This site on the ribosomal processing cysteine protease Prp from Moorella poses a problem of mixed chemistry. It is a mostly helical surface where aliphatic side chains, threonines and glycines lie beside arginines and aspartates, so a partner has to deal with both greasy and charged ground. The partner here is a helical minibinder of 67 residues. All structures are modeled, and every effect on binding is a prediction, not a measurement.

Target sequence: MIRVTFWRGRDGELGGFRVTGHAGYGTKGGDIVCAAVSALAQTAVLGLEDQLEGKPQVTISDGDLQCRLPADLSPAGARTARVILRTLEVGLNTIAIDYRPYVQVEYKTLSSET

Starting binder, which serves as the initial lead: SEIEALLEFVQAFLEALKDPGKEERLREAFRKIVRENPELARKLIEVGAEDPSIRRIYEEVYREVMS

Modelled complex:
């Protein structure tokens, strides 16, 4: 199973995402979906890197891709980042619905706490 | 396939953000989505609302296909 986590900031806007897990070994449907999720996520990272003034924080290891928006985006940069992340969110949720049980999409709120 | 249409759409979307002259590829990719999955297309229109140029493209194509 592949787990996609989107992080929301204090304003409720998407601030990053994480893709973890692997399609089951020897599972054809899972392999295709894993490749699709990976391609979409990496394409979104490239889009953020190309469009934003600051560099997103990206960590890639085996079965774990993390991407967080840079701090201090301009209003225009923040808007562009939101459209990119929301487009990714719609795409990944569509895959999660249509290719159950291979993908699960979750949401976490970054609490600043206090 | 739906996966291929989504990948093509995301690539075309990012190209159109980078280069306004790349609008036609985005229109073609979105047109495929409208034909194959109108509910997904409506969700993408909502996402595009914050970018007037993107929203205009999506709404024009949606109307064209669904008319």
């Amino acid at each position: 199973m592949i787990r996609v986590t989107f992080w929301r900031g204090r304003d409720g806007e998407l601030g990053g995402f994480r893709v973890t897990g692997h399609a089951g070994y020897g599972t054809k449907g899972g392999d295709i979906v894993c490749a699709a999720v990976s391609a979409l996520a990496q394409t979104a990272v490239l889009g953020l890197e190309d469009q934003l003034e600051g560099k997103p924080q990206v960590t890639i290891s085996d079965g774990d891709l993390q991407c967080r928006l840079p701090a201090d985006l301009s209003p225009a940069g923040a808007r562009t980042a939101r459209v990119i992340l929301r487009t990714l969110e719609v795409g990944l949720n569509t895959i999660a619905i249509d290719y159950r049980p291979y993908v699960q999409v979750e949401y976490k709120t970054l609490s600043s706490e206090t | 396939s739906e996966i291929e249409a989504l990948l093509e759409f995301v690539q075309a979307f990012l190209e159109a953000l980078k280069d306004p002259g790349k609008e036609e590829r985005l229109r073609e990719a979105f047109r495929k989505i409208v034909r194959e999955n109108p509910e997904l297309a409506r969700k993408l229109i909502e996402v595009g609302a914050e970018d007037p140029s993107i929203r205009r493209i999506y709404e024009e194509v949606y109307r064209e296909v669904m008319s």

Variant F13H has far lower predicted affinity for the target than the current lead. F13, in binder helix 1, lies against target V83, I84 and T87, whereas the histidine design cannot be placed reliably. A polar imidazole is probably a poor match for this largely nonpolar patch.

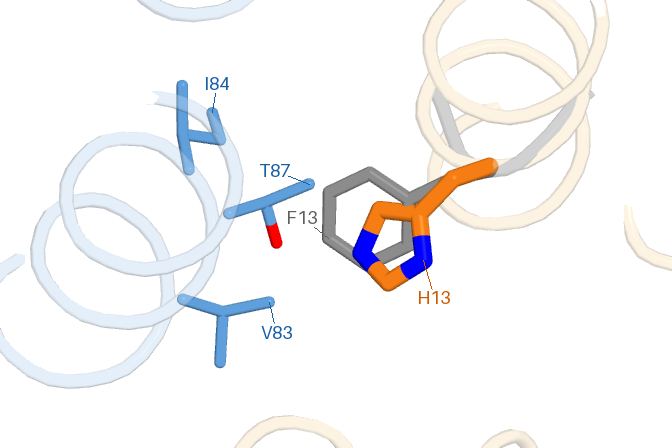
F13H beside target V83, I84 and T87, with the old side chain in gray, the new one in orange and target residues in blue. The close-ups each come from a single predicted structure, whose polar contacts are dashed; the description keeps to bonds found in a majority of the models.

Carrying F13L, the binder is about unchanged in predicted binding, and the current lead keeps F13. Leucine still meets target V83 and T87 but loses I84, while binder F9 settles against target T87 and binder V10 against target T43. Taken with the histidine result, this suggests that hydrophobicity matters more here than an aromatic ring.

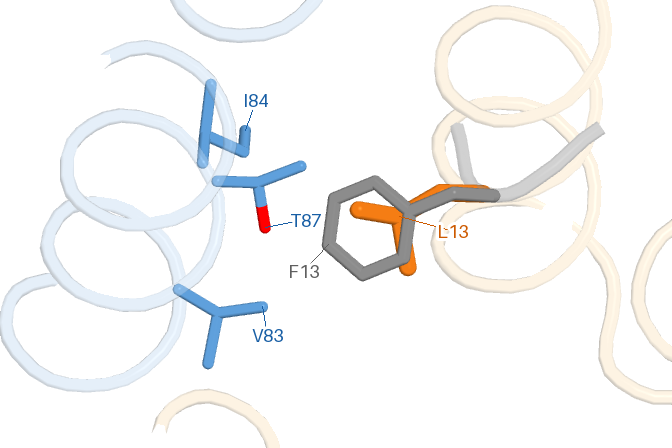
F13L with target V83, I84 and T87.

The V47Q mutant should bind much less avidly than the current lead. V47, in binder helix 3, rests against target R86, and glutamine leaves the complex without a dependable model. Its extra length, its polarity or both may be to blame.

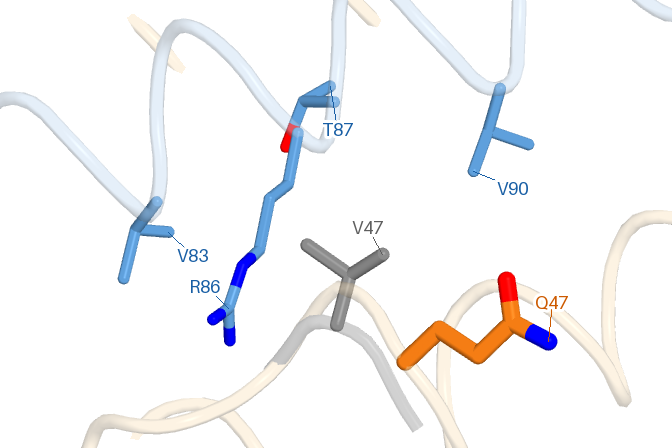
V47Q laid onto the current lead's pose, with target V83, R86, T87 and V90.

For I54A, the computed verdict is an impaired binder. I54, in binder helix 4, has no consistent contact with the target, and the alanine design has no clear binding mode. The contacts do not explain this loss, though isoleucine may support the binder's own fold.

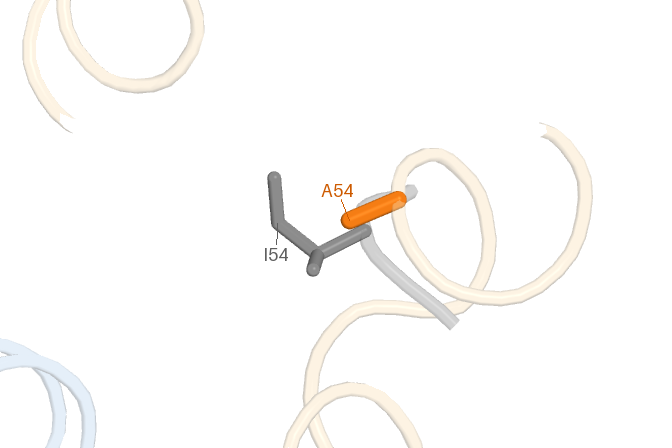
I54A, with no target residue close enough to be drawn.

What E50L produces is much weaker predicted binding. E50 sits in a binder loop, where it touches target R79 and R82 and forms salt bridges with R82 and R86, despite the like charge of target E13 nearby. Leucine cannot pair with the arginines, which may be why no convincing complex emerges.

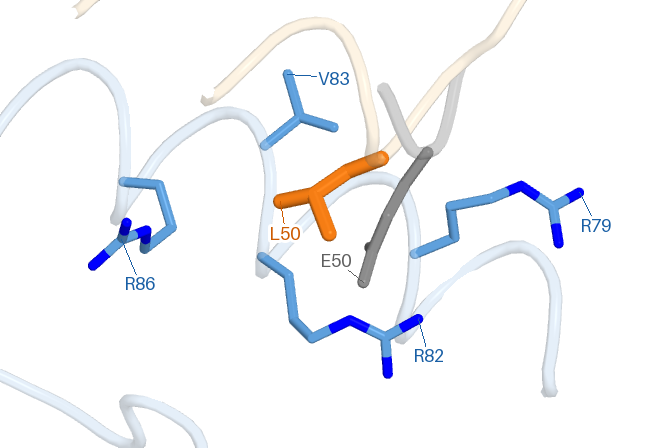
E50L among target R79, R82, V83 and R86.

Variant L17V has lower modeled affinity than the current lead. L17, in binder helix 1, reaches target I84, and with valine the binder's placement becomes uncertain. The shorter, beta-branched side chain may fall short of I84, and it is also less comfortable in a helix.

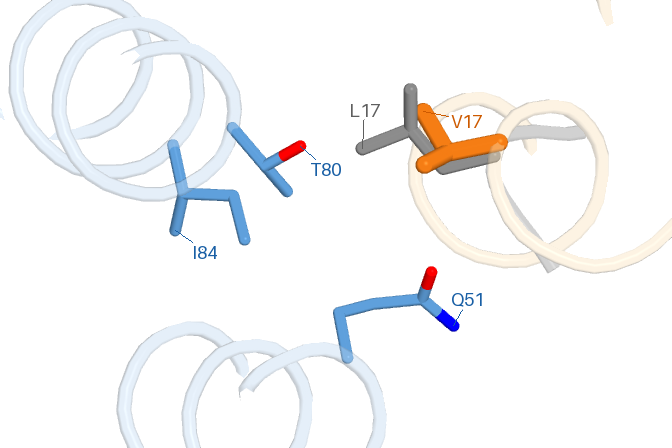
L17V near target Q51, T80 and I84.

Carrying E50F, the binder is predicted to be severely impaired. Phenylalanine removes the loop carboxylate that pairs with target R82 and R86, and no trustworthy arrangement results. Aromatic rings can stack on arginine, but that apparently does not make up for the lost charge.

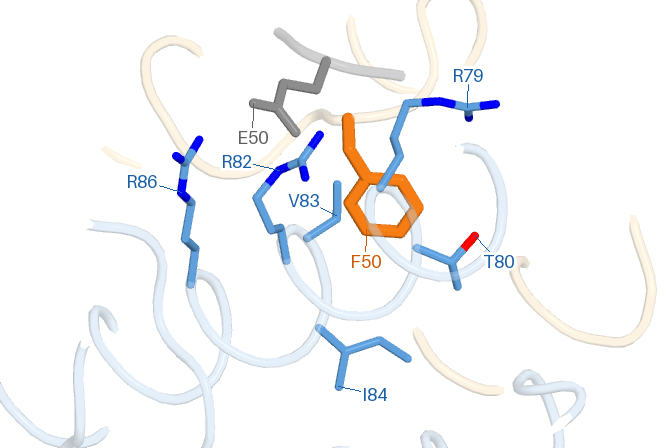
E50F laid onto the current lead's pose, with target R79, T80, R82, V83, I84 and R86.

The K43T mutant is expected to bind less avidly than the current lead. K43, in binder helix 3, only grazes target V90, yet the threonine design lacks a well-defined position on the target. So slight a contact explains little, and threonine's lower helix propensity may contribute.

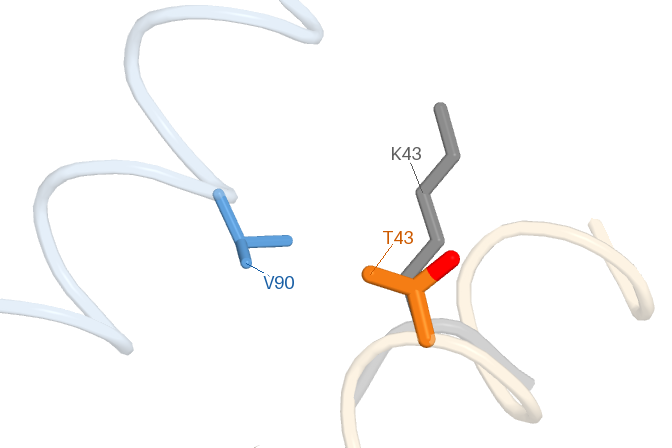
K43T next to target V90.

The modeled verdict on V47D is a badly impaired binder. The valine contact with target R86 gives way to an unresolved interface. Although aspartate might seem a natural partner for arginine, the cost of partly burying its charge probably outweighs any attraction.

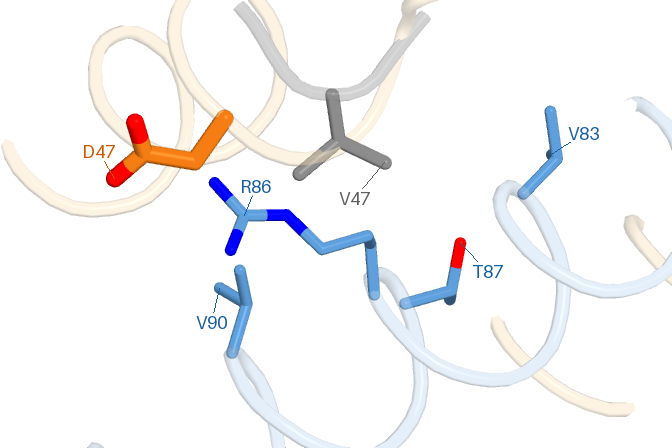
V47D with target V83, R86, T87 and V90.

What V47L produces is far weaker computed binding. Leucine preserves the nonpolar character of the side chain facing target R86, yet this design also fails to dock convincingly. That points to limited room at binder position 47, where even one more carbon seems too much.

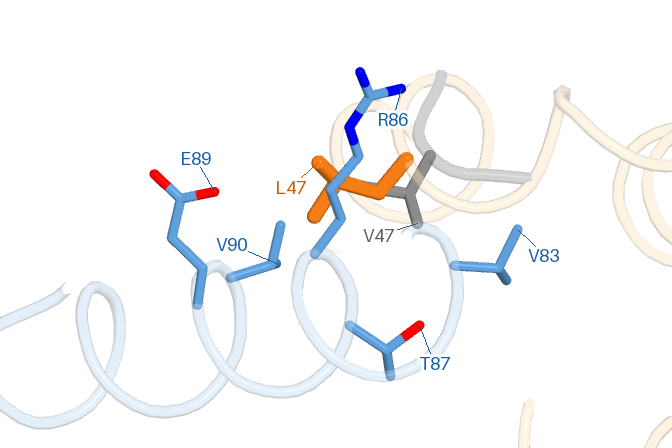
V47L laid onto the current lead's pose, with target V83, R86, T87, E89 and V90.

Variant F9S falls far below the current lead in predicted affinity. F9, in binder helix 1, merely brushes target T87, and the serine design yields no reliable complex. That marginal contact does not account for so large a loss, so the ring may matter mainly for holding the binder's helices together.

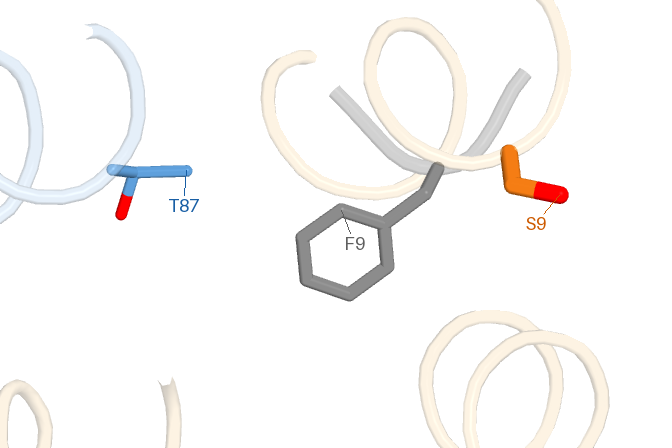
F9S beside target T87.

With L7P, the binder is impaired in modeled binding. L7, in binder helix 1, covers target A39 and L40, while the proline design has no settled placement. Proline offers less nonpolar reach and lacks a backbone NH, so it probably disturbs both the contact and the helix.

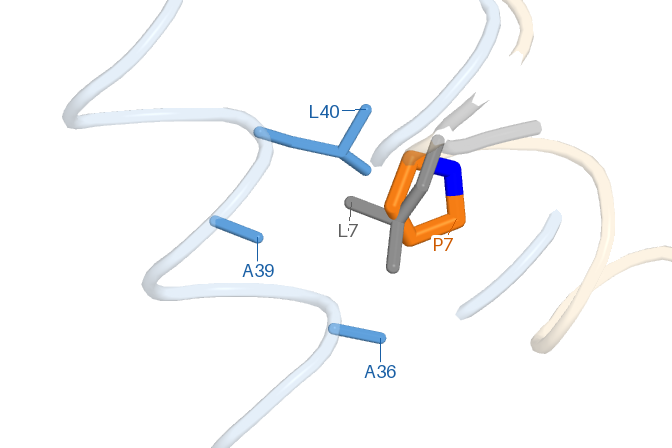
L7P facing target A36, A39 and L40.

The D51E mutant should, by prediction, bind more avidly than the current lead. Binder loop residue D51 has no persistent target contact, but glutamate hydrogen-bonds to target T80 and leans on V83. Elsewhere, binder L6 picks up target T94. The extra methylene seems to bring the same charge within reach of the surface. This design becomes the current lead.

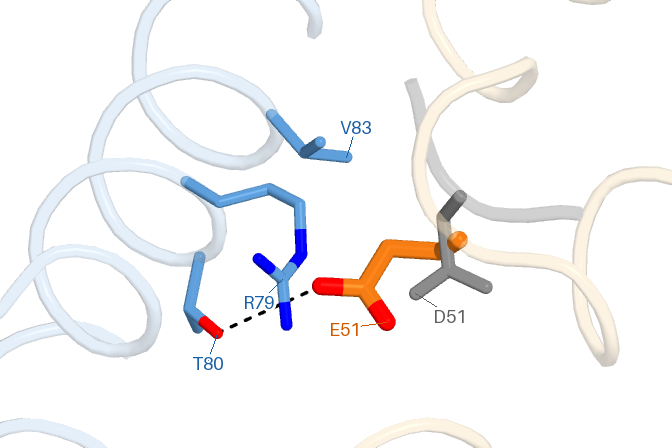
D51E with target R79, T80 and V83.

For V47A, added on top of D51E, the predicted verdict is a greatly improved binder. In the current lead, valine touches target R86 and T87, and alanine keeps only R86. Binder L40 gains contact with target T94 and binder E50 gains a salt bridge to target R86, although the hydrogen bond from binder E51 to target T80 is lost. A smaller side chain plausibly lets helix 3 seat more closely. The current lead now carries D51E and V47A.

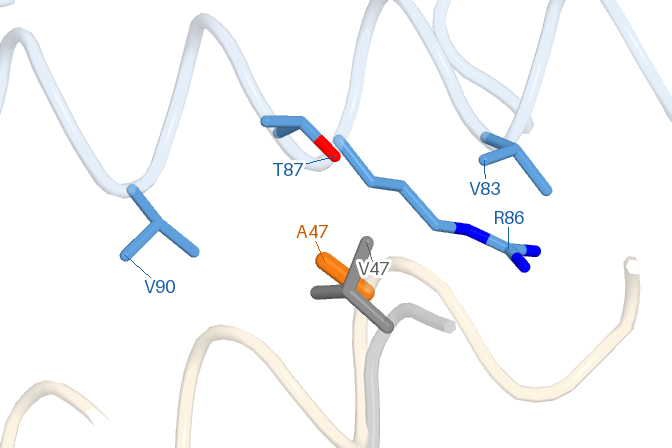
V47A against target V83, R86, T87 and V90.

What I3Y produces is much weaker modeled binding. I3, near the start of binder helix 1, contacts target A36 and Y99. Tyrosine keeps Y99 but leaves A36 for I95 and D98, and it hydrogen-bonds to D98. Meanwhile binder L6 trades target I95 for G91, and binder E50 trades contact with target R79 for R82 and approaches the like-charged target E13. The bulky ring may shift the binder at a cost that the new hydrogen bond cannot repay.

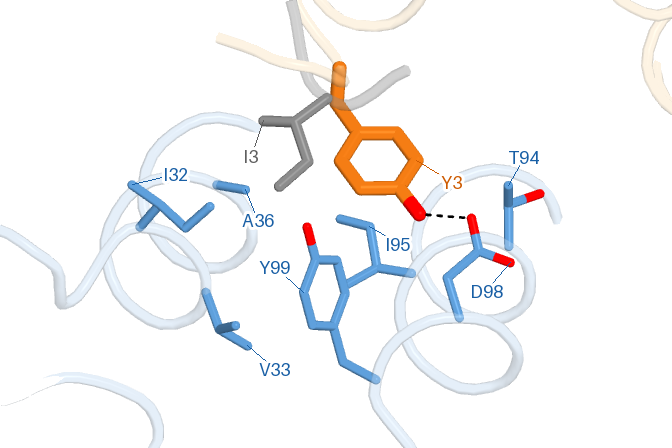
I3Y amid target I32, V33, A36, T94, I95, D98 and Y99.

Variant E50F, now made alongside D51E and V47A, again has far lower computed affinity than the current lead. Here binder E50 lies against target R79, makes a backbone hydrogen bond with it, and forms salt bridges to R82 and R86. With phenylalanine the bound geometry is in doubt, which suggests that neighboring binder E51 cannot take over the charge pairing.

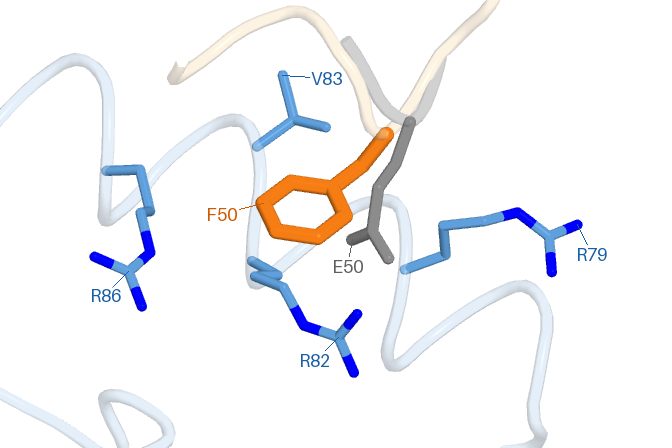
E50F with target R79, R82, V83 and R86.

Carrying A47W, the binder is heavily impaired in predicted binding. Alanine tucks against target R86, whereas the tryptophan design finds no credible fit. The indole probably cannot be accommodated, in keeping with the other large side chains tried at this position.

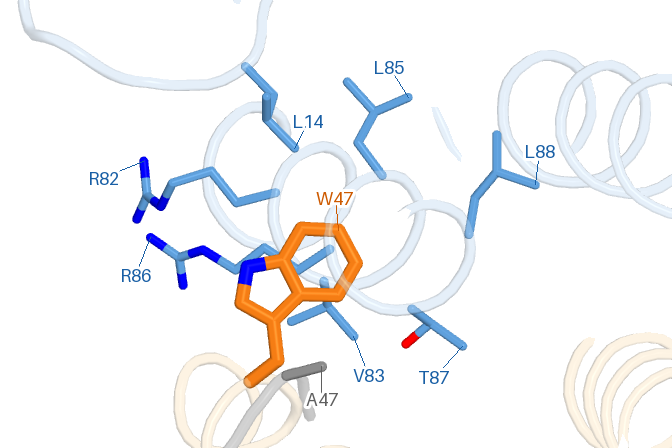
A47W laid onto the current lead's pose, with target L14, R82, V83, L85, R86, T87 and L88.

The E50Y mutant is expected to bind far less avidly than the current lead. The loop glutamate's links to target R79, R82 and R86 give way to a complex too uncertain to interpret. Tyrosine adds a hydroxyl but is neutral, like leucine and phenylalanine, so the missing negative charge is the likeliest shared cause.

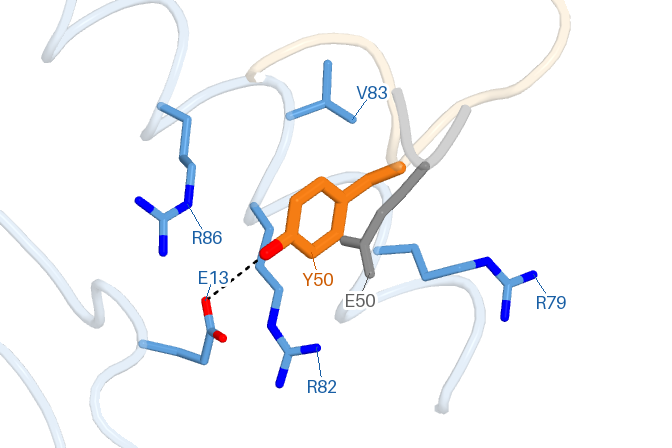
E50Y near target E13, R79, R82, V83 and R86.

The computed verdict on I3L is an improved binder. Leucine retains the isoleucine contacts with target A36 and Y99 and extends to I32, V33 and I95, while binder E2 comes to rest against target D98. Moving the branch point outward appears to fill this nonpolar hollow better without the bulk of tyrosine. The mutation joins the current lead.

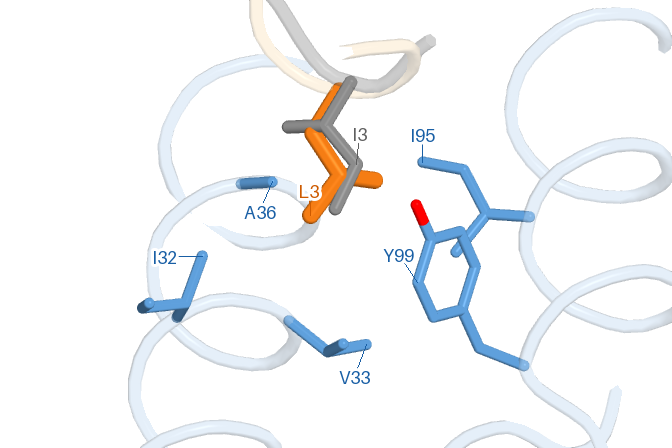
I3L among target I32, V33, A36, I95 and Y99.

The best design overall combines I3L, V47A and D51E. It is predicted to bind far better than the starting binder, and its interface is modeled with confidence.

Final sequence: SELEALLEFVQAFLEALKDPGKEERLREAFRKIVRENPELARKLIEAGAEEPSIRRIYEEVYREVMS

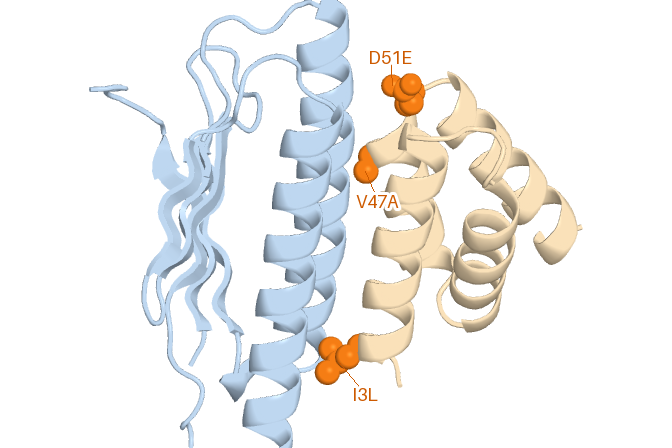
The whole final complex, with the target in pale blue, the binder in pale orange and the side chains changed by I3L, V47A and D51E as orange spheres.

The predictions favor a binder whose helix 1 presents a continuous nonpolar face. Leucine is the best residue tried at position 3, facing target I32, V33, A36, I95 and Y99. Position 13 accepts phenylalanine or leucine over target V83 and T87, and leucines are preferred at 7, on target A39 and L40, and at 17, on target I84. Binder L6, V10 and L14 complete this face, binder K18 pairs with target D50, and binder L40 and L44 meet target T94 and V90, though no mutation tests these positions.

On helix 3, the models favor a very small side chain at 47, with alanine against target R86. In the following loop they favor glutamate at 50, to pair with target R82 and R86, and glutamate over aspartate at 51, to reach target V83. Binder F9, K43 and I54 are best retained, even though they start with little or no target contact. The predictions argue against bulk or charge at 47, neutral hydrophobic or aromatic residues at 50, tyrosine at 3, polar replacements at 9 and 13, a shorter side chain at 17, and proline at 7.